# Substitutions in an antibody Fv against a bacteriophage protein

The starting design was an antibody Fv modelled with its CDR-H3 loop lying along a strand of the target, a bacteriophage protein from Pseudomonadota (possibly a single domain).

Target sequence: MAELVRSKTISLVKPIAHDASKTTYEVVELSEPTLLQVQQFYDEQTKSGSLSGMGLLIALVSGVPREAIKKMAFTDYKACEVYMMRFLAYSPTGDDGAK

Starting design: VH: EVQLVESGGGLVQPGGSLRLSCAASGFTFSYYWMNWVRQAPGKGLEWVGEILRSGTGYTTHYAESVKGRFTISRDDSKNSLYLQMNSLKTEDTAVYYCARDDMKIKPAKDQEYHEWPWGQGTTVTVSS VL: DIVMTQTPLSLSVTPGQPASISCKSSQSVVYDGKFTFLNWVLQKPGQSPQRLIYEASKRQSGVPDRFSGSGSGTDFTLKISRVEAEDVGVYYCMQYFGPTTFGQGTKLEIK

Computed backbone of the complex, before any changes:
Amino acid sequence: MAELVRSKTISLVKPIAHDASKTTYEVVELSEPTLLQVQQFYDEQTKSGSLSGMGLLIALVSGVPREAIKKMAFTDYKACEVYMMRFLAYSPTGDDGAK
Amino acid sequence: EVQLVESGGGLVQPGGSLRLSCAASGFTFSYYWMNWVRQAPGKGLEWVGEILRSGTGYTTHYAESVKGRFTISRDDSKNSLYLQMNSLKTEDTAVYYCARDDMKIKPAKDQEYHEWPWGQGTTVTVSS
Amino acid sequence: DIVMTQTPLSLSVTPGQPASISCKSSQSVVYDGKFTFLNWVLQKPGQSPQRLIYEASKRQSGVPDRFSGSGSGTDFTLKISRVEAEDVGVYYCMQYFGPTTFGQGTKLEIK
Repeated sequence: MAELVRSKTISLVKPIAHDASKTTYEVVELSEPTLLQVQQFYDEQTKSGSLSGMGLLIALVSGVPREAIKKMAFTDYKACEVYMMRFLAYSPTGDDGAK
Repeated sequence: EVQLVESGGGLVQPGGSLRLSCAASGFTFSYYWMNWVRQAPGKGLEWVGEILRSGTGYTTHYAESVKGRFTISRDDSKNSLYLQMNSLKTEDTAVYYCARDDMKIKPAKDQEYHEWPWGQGTTVTVSS
Repeated sequence: DIVMTQTPLSLSVTPGQPASISCKSSQSVVYDGKFTFLNWVLQKPGQSPQRLIYEASKRQSGVPDRFSGSGSGTDFTLKISRVEAEDVGVYYCMQYFGPTTFGQGTKLEIK
């Protein structure tokens, strides 16, 4: 009965600050990315590597500035990445890889 | 409830020194930049200076009129903001307010509920 | 420093009539097209300053809806649709994009 939850709030073990917007984030609110956001993710991944690409995707869906995302504790980042990968790996047929 | 309470004001002679304190409660003090603002009798509001939150060195900035004479510090463990005033001039006579900068915490909290907490002020009189 | 210029500096209004106060900044107080670092503050006689409007247009909790703020970039306006006796005091715009600065103040009186 588990549904793919289309939004999720990730509580940060280490809050992140973005001084230019005068905002401190104790959570990151993630949601299902749009096709354009996924395209931006893959383009950035190709250009600058997988950490940079996923950091951009997290920023795009959450509205948290990239500068703040770059300051995430790595375990907080991994929690976000795990959730976002459920969308990137989603299969409407539950594809098991037919042999 | 968000509160800021200033203390340490009084009468002092020109050239003297005075230290003001501000006790903060009701919010996560360490998340916020803090300001001192003053108002001379019959005049408008004048920013005195700021101190940023924790990081390298708690950066400070000062109005030109007080630079070199005033020093802002904070102690996050005591939820306290300080203003050390040296080489006081009659022009420094004013009510001094402790003011929390208008910063956001996500998710929103009572202290981020966009209250602009100012203390009630403490009066400094510089007179011979 | 960002200079904040208010007009008028004094305003005498019949109760029930509208009032409007202008504030211009010497440079933009908007970050990233999204974050507007402008407050309107009222100091009533004998009181400490209290915030009316934050982020240029958002009313502080408990502020009547006859107060409204508008503007963008460098030009901001506070409007009171119907002035009441309790609205007397000095109104300041202030920015906190850089080190905080205030307008000169606009004294509102009932005539």

All structures and binding effects described here were computed, not measured. Numbering is sequential along each chain, and antibody residues are labelled heavy-chain or light-chain.

Heavy-chain K104 and K106 formed backbone hydrogen bonds with target K22, T24 and E26, in the manner of paired β-strands. Both antibody chains surrounded target K22, which made a salt bridge with heavy-chain D101. Light-chain aromatics covered the adjoining helical turn at target A20 and S21, while heavy-chain side chains met the acidic target residues D19 and E26.

## Trial 1: heavy-chain K106I

Heavy-chain K106, in CDR-H3, lay against target Y25 and made backbone hydrogen bonds with T24 and E26. The predicted effect of K106I on binding was favorable, and the variant became the running best. Isoleucine kept these contacts and also reached target T23. A β-branched, hydrophobic side chain probably suited both the extended backbone and the neighboring threonine and tyrosine.

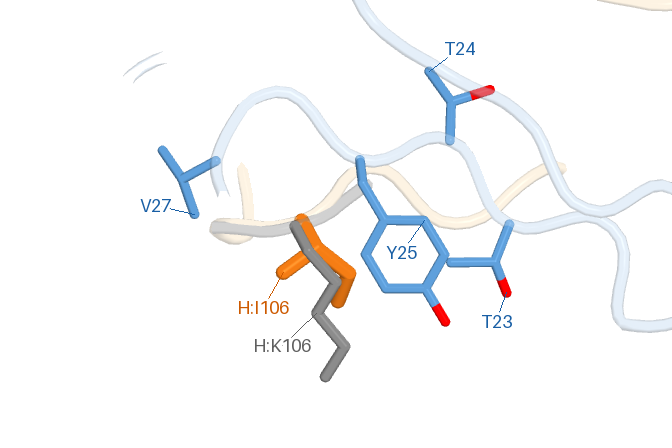
Heavy-chain K106I is shown with the old side chain in gray, the new one in orange, and target T23, T24, Y25 and V27 in blue. Only one of the repeated predictions is pictured each time, with dashes for its possible hydrogen bonds; the text follows the consensus of the predictions, so the two can differ.

## Trial 2: heavy-chain M103I + Q111P

In CDR-H3, heavy-chain M103 rested against target K22, whereas heavy-chain Q111 had no consistent target contact. The M103I + Q111P variant was predicted to bind far worse than the running best. It could not be placed reliably on the target. Branching beside K22 or a proline constraint might have disturbed the loop, but the two were not separated.

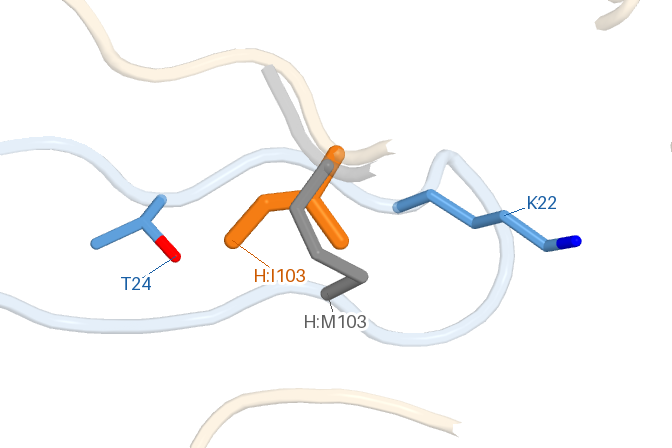
Heavy-chain M103I is shown with target K22 and T24.

## Trial 3: heavy-chain Y31K

Heavy-chain Y31, in CDR-H1, hydrogen-bonded to target E26. The Y31K change greatly hurt predicted binding and was not kept. Lysine formed a salt bridge with E26, but an ion pair on a flexible side chain, which is costly to order and desolvate, may have been a poor exchange for tyrosine.

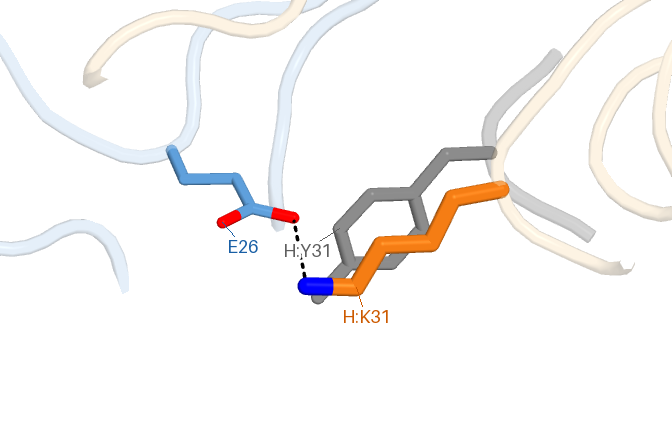
Heavy-chain Y31K is shown with target E26, with the earlier binder superposed on the new pose.

## Trial 4: heavy-chain Y31L + I105K

Both original residues met target E26, heavy-chain Y31 by a hydrogen bond and heavy-chain I105, in CDR-H3, by packing. The computed effect of Y31L + I105K was strongly unfavorable, and the pair was dropped.

Leucine lost the hydrogen bond and touched target P15, while lysine kept the packing on E26 and added a salt bridge. Among other shifts, heavy-chain W33 left target K22 and hydrogen-bonded to D19. The new contacts apparently did not offset the losses, although neither substitution could be blamed alone.

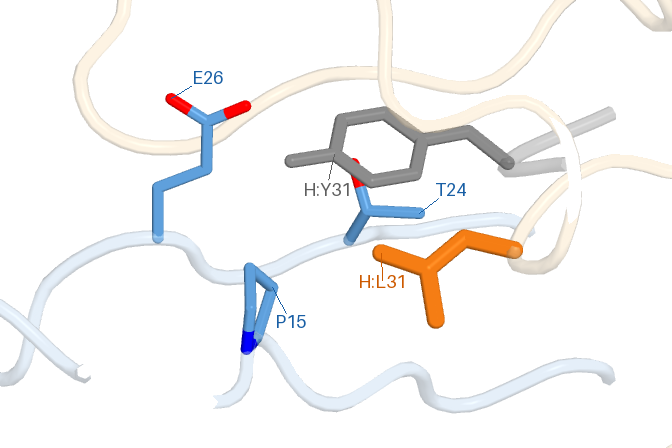
Heavy-chain Y31L is shown with target P15, T24 and E26.

## Trial 5: heavy-chain K104Y

Heavy-chain K104 paired with the backbone of target K22 and T24 and leaned on T23. The K104Y variant was predicted to bind worse and was set aside. Tyrosine preserved those contacts, and heavy-chain M103 gained one with target T23, but heavy-chain W33 no longer touched target K22. Looser enclosure of that lysine may have contributed.

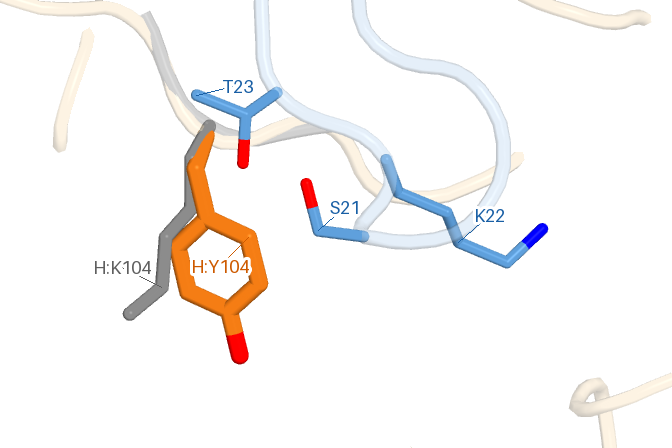
Heavy-chain K104Y is shown with target S21, K22 and T23.

## Trial 6: light-chain F37L

Light-chain F37, in CDR-L1, covered target S21 and K22. The F37L change severely hurt modelled binding, so the running best stood. No dependable pose emerged. Since leucine is also hydrophobic, the size or flat face of the ring probably mattered.

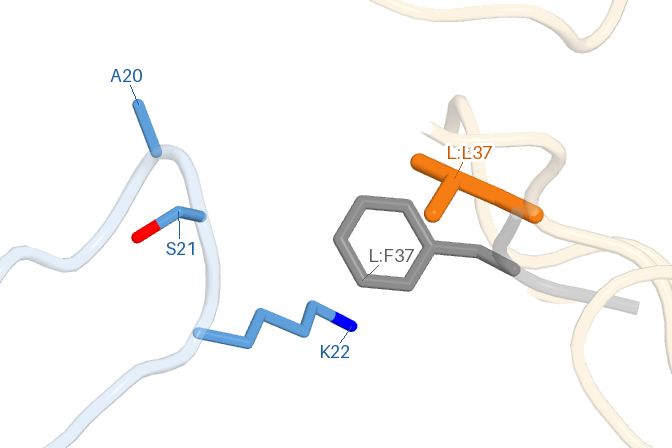
Light-chain F37L is shown with target A20, S21 and K22, with the variant superposed on the earlier design's pose.

## Trial 7: heavy-chain Y31R

Arginine replaced heavy-chain Y31, a hydrogen-bond partner of target E26. The prediction for Y31R was unfavorable, and tyrosine stayed. Arginine formed a salt bridge with E26, but target D19 lost both its packing with heavy-chain W33 and its salt bridge with heavy-chain R53. These losses may have added to the cost of removing tyrosine.

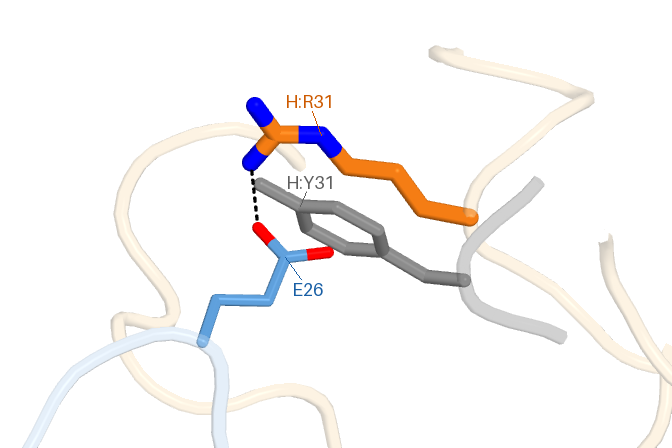
Heavy-chain Y31R is shown with target E26, with the earlier binder superposed on the new pose.

## Trial 8: heavy-chain W33Y + R53V

Heavy-chain W33, in CDR-H1, lay against target D19 and K22. Heavy-chain R53, in CDR-H2, formed a salt bridge with target D19 but sat near the like charge of target K71. The W33Y + R53V variant was expected to bind much worse and was discarded.

Tyrosine hydrogen-bonded to D19 without reproducing the tryptophan's packing, and valine made no lasting contact. Together, the lost packing and salt bridge probably outweighed any relief of repulsion.

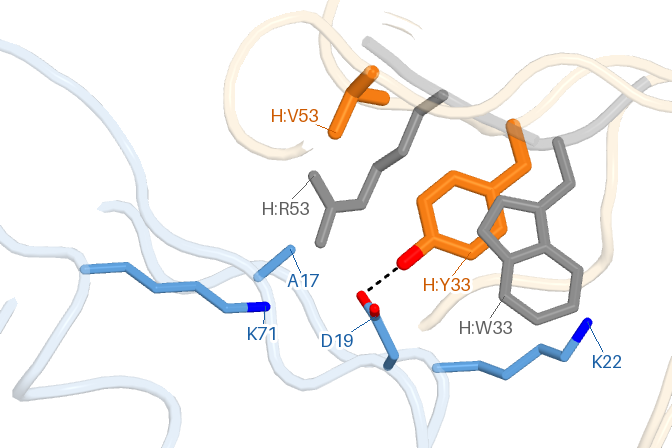
Heavy-chain W33Y + R53V is shown with target A17, D19, K22 and K71.

## Trial 9: heavy-chain Y31F

This substitution removed only the hydroxyl of heavy-chain Y31, the residue hydrogen-bonded to target E26. The Y31F change hurt predicted binding and was not retained. Phenylalanine only grazed E26, suggesting that the hydroxyl was a useful part of the contact.

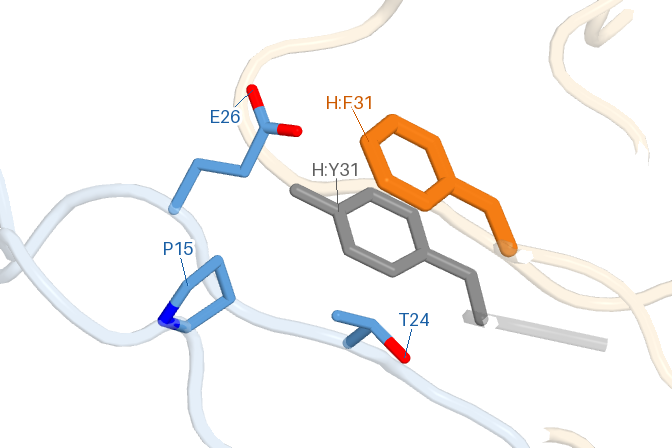
Heavy-chain Y31F is shown with target P15, T24 and E26.

## Trial 10: heavy-chain M103I + light-chain F35Y

Heavy-chain M103 contacted target K22, and light-chain F35, in CDR-L1, contacted target S21. The computed effect of M103I + F35Y was highly unfavorable, leaving the running best unchanged. The pose was too uncertain to assign contacts. The similar result in trial 2 cast suspicion on the shared M103I, but that substitution was not tested alone.

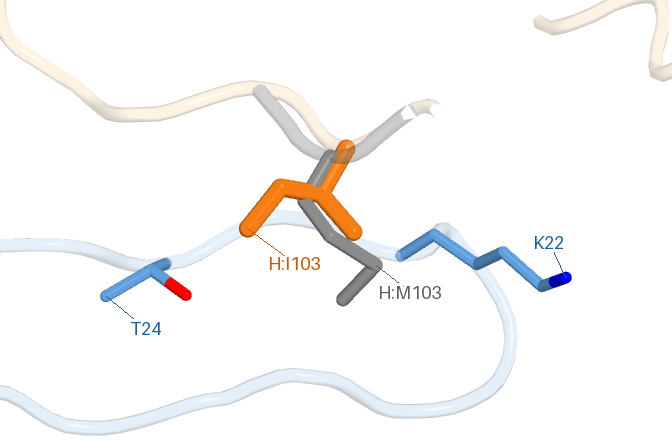
Heavy-chain M103I is shown beside target K22 and T24.

## Trial 11: heavy-chain R53H + light-chain Y31K

Heavy-chain R53 paired with target D19, while light-chain Y31, in CDR-L1, spanned target H18, A20 and S21. The R53H + Y31K variant was predicted to bind far worse and was dropped. Its position on the target remained uncertain. A shorter, mostly neutral histidine would be unlikely to sustain the salt bridge, and lysine lacks a broad ring, so either could have contributed.

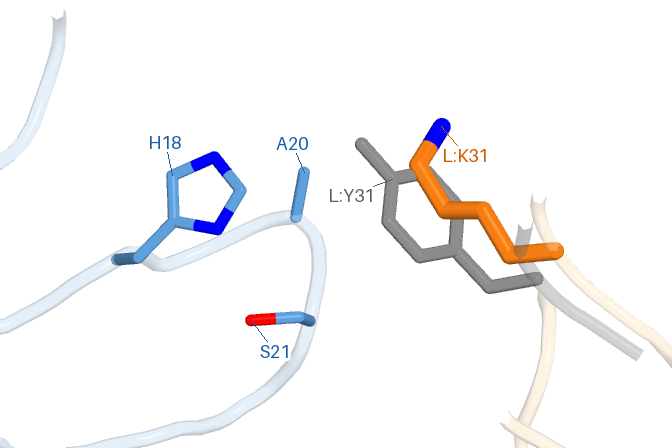
Light-chain Y31K is shown with target H18, A20 and S21.

## Trial 12: heavy-chain Y31M

Methionine replaced heavy-chain Y31, which donated a hydrogen bond to target E26. The Y31M change sharply reduced predicted binding and was not kept. Methionine lay against E26 without that bond, and nonpolar contact alone was probably a poor match for a carboxylate.

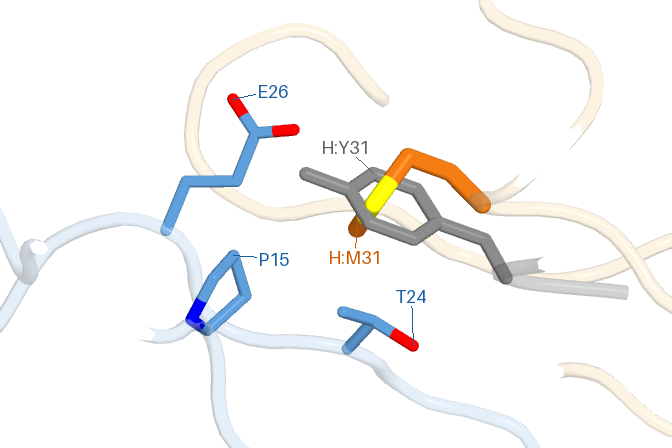
Heavy-chain Y31M is shown with target P15, T24 and E26.

## Trial 13: heavy-chain Y31W

A larger aromatic replaced heavy-chain Y31 at its contact with target E26. The prediction for Y31W was unfavorable, and the running best stood. Tryptophan settled against target P15 and T24, and heavy-chain M103 reached target T23. The added packing apparently did not repay the lost hydrogen bond to E26.

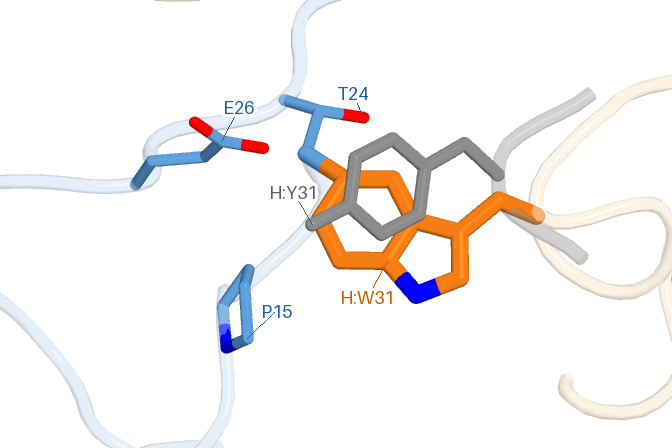
Heavy-chain Y31W is shown with target P15, T24 and E26.

## Trial 14: heavy-chain K104Y + light-chain Y96L

Heavy-chain K104 ran alongside target K22 to T24. Light-chain Y96, in CDR-L3, pressed against target K22 and made a backbone hydrogen bond to it. The K104Y + Y96L variant was modelled as binding far worse and was discarded.

Strand pairing persisted, and heavy-chain I106 gained a backbone hydrogen bond with target V27, but leucine scarcely reached K22. The decline exceeded that of K104Y alone, suggesting an added cost from losing the light-chain tyrosine.

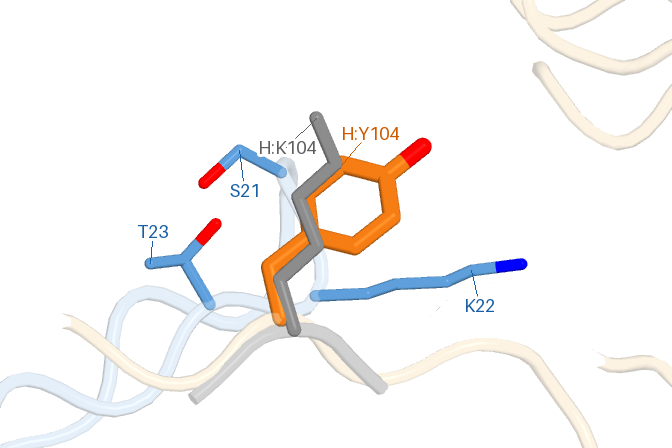
Heavy-chain K104Y is shown beside target S21, K22 and T23.

## Trial 15: heavy-chain K104Q + I106K

Heavy-chain K104 and I106 both paired with the target backbone and touched target T23, and the isoleucine also met target Y25. The K104Q + I106K change greatly hurt predicted binding and was not carried forward. The same contacts remained, so they did not explain the result. Reversing the gain of trial 1 probably accounted for some of the loss, with the share due to glutamine unknown.

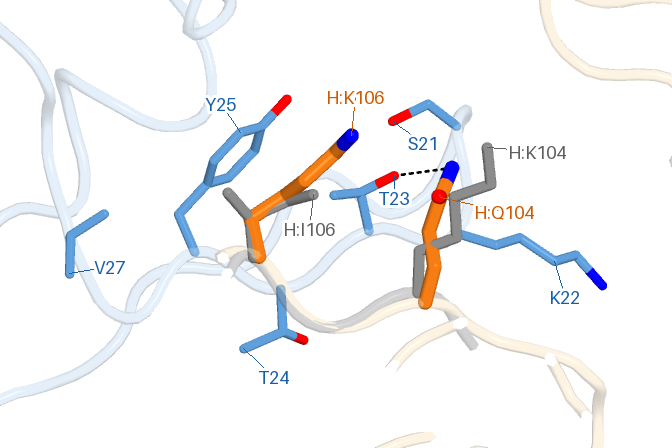
Heavy-chain K104Q + I106K is shown with target S21, K22, T23, T24, Y25 and V27.

## Trial 16: heavy-chain P107S + light-chain F97R

Heavy-chain P107, in CDR-H3, rested on target V27, while light-chain F97, in CDR-L3, only brushed target K22. The computed effect of P107S + F97R was favorable, and both joined heavy-chain K106I in the running best.

Serine contacted target E26 instead of V27, and arginine remained marginal to K22. Removing proline may have let the loop relax along the strand, but the contacts gave no clear explanation, and neither substitution could be credited alone.

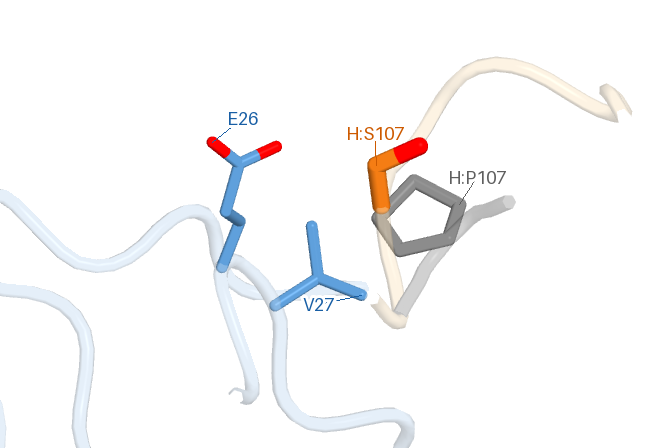
Heavy-chain P107S is shown with target E26 and V27.

## Trial 17: heavy-chain Y31R

In the new running best, heavy-chain Y31 both hydrogen-bonded to target E26 and lay against it. The Y31R variant was predicted to bind worse and was not kept. As in trial 7, arginine formed a salt bridge with E26. This time no contacts with target D19 were lost, pointing to the tyrosine replacement itself as the likely cost.

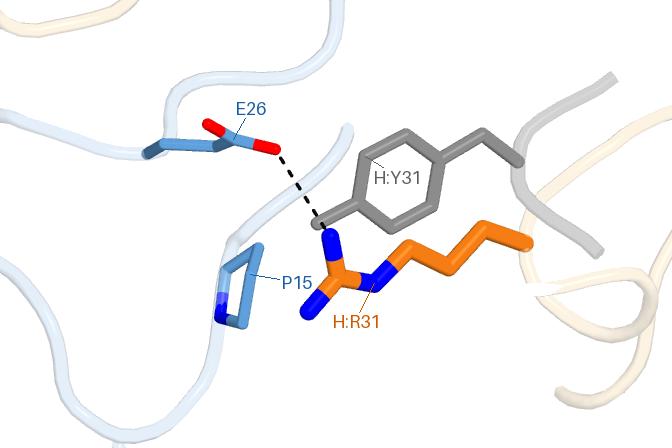
Heavy-chain Y31R is shown with target P15 and E26.

## Heavy-chain K106I + P107S + light-chain F97R

The best design overall came from trial 16. It had a confidently modelled interface and was predicted to bind far better than the starting design.

Final design: VH: EVQLVESGGGLVQPGGSLRLSCAASGFTFSYYWMNWVRQAPGKGLEWVGEILRSGTGYTTHYAESVKGRFTISRDDSKNSLYLQMNSLKTEDTAVYYCARDDMKIISAKDQEYHEWPWGQGTTVTVSS VL: DIVMTQTPLSLSVTPGQPASISCKSSQSVVYDGKFTFLNWVLQKPGQSPQRLIYEASKRQSGVPDRFSGSGSGTDFTLKISRVEAEDVGVYYCMQYRGPTTFGQGTKLEIK

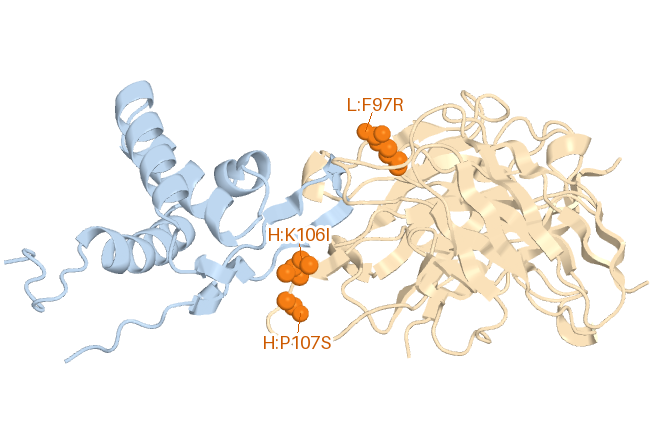
The final complex is shown with the target in pale blue, the binder in pale orange, and side chains that differ from the start as orange spheres.

The predictions favored a CDR-H3 backbone paired with the target strand from K22 toward E26, with lysine at heavy-chain 104 and isoleucine at heavy-chain 106. Side-chain identity mattered there even when the backbone bonds survived. Heavy-chain S107 and light-chain R97 were supported only as a pair.

Around target H18 to K22, the favored design kept the aromatic light-chain Y31, F35, F37 and Y96 and heavy-chain W33, with the most direct evidence for F37 and Y96. It also kept heavy-chain M103 and D101 against target K22, and heavy-chain R53 opposite target D19. At target E26, the predictions preferred tyrosine at heavy-chain 31 to every alternative tried, probably because it combined a rigid ring with a well-placed hydroxyl.

The predictions argued against replacing the rings around target K22 with leucine, and against trading the heavy-chain Y31 hydrogen bond for extra packing or a positive charge. Every variant that added a salt bridge to target E26 was predicted to bind worse.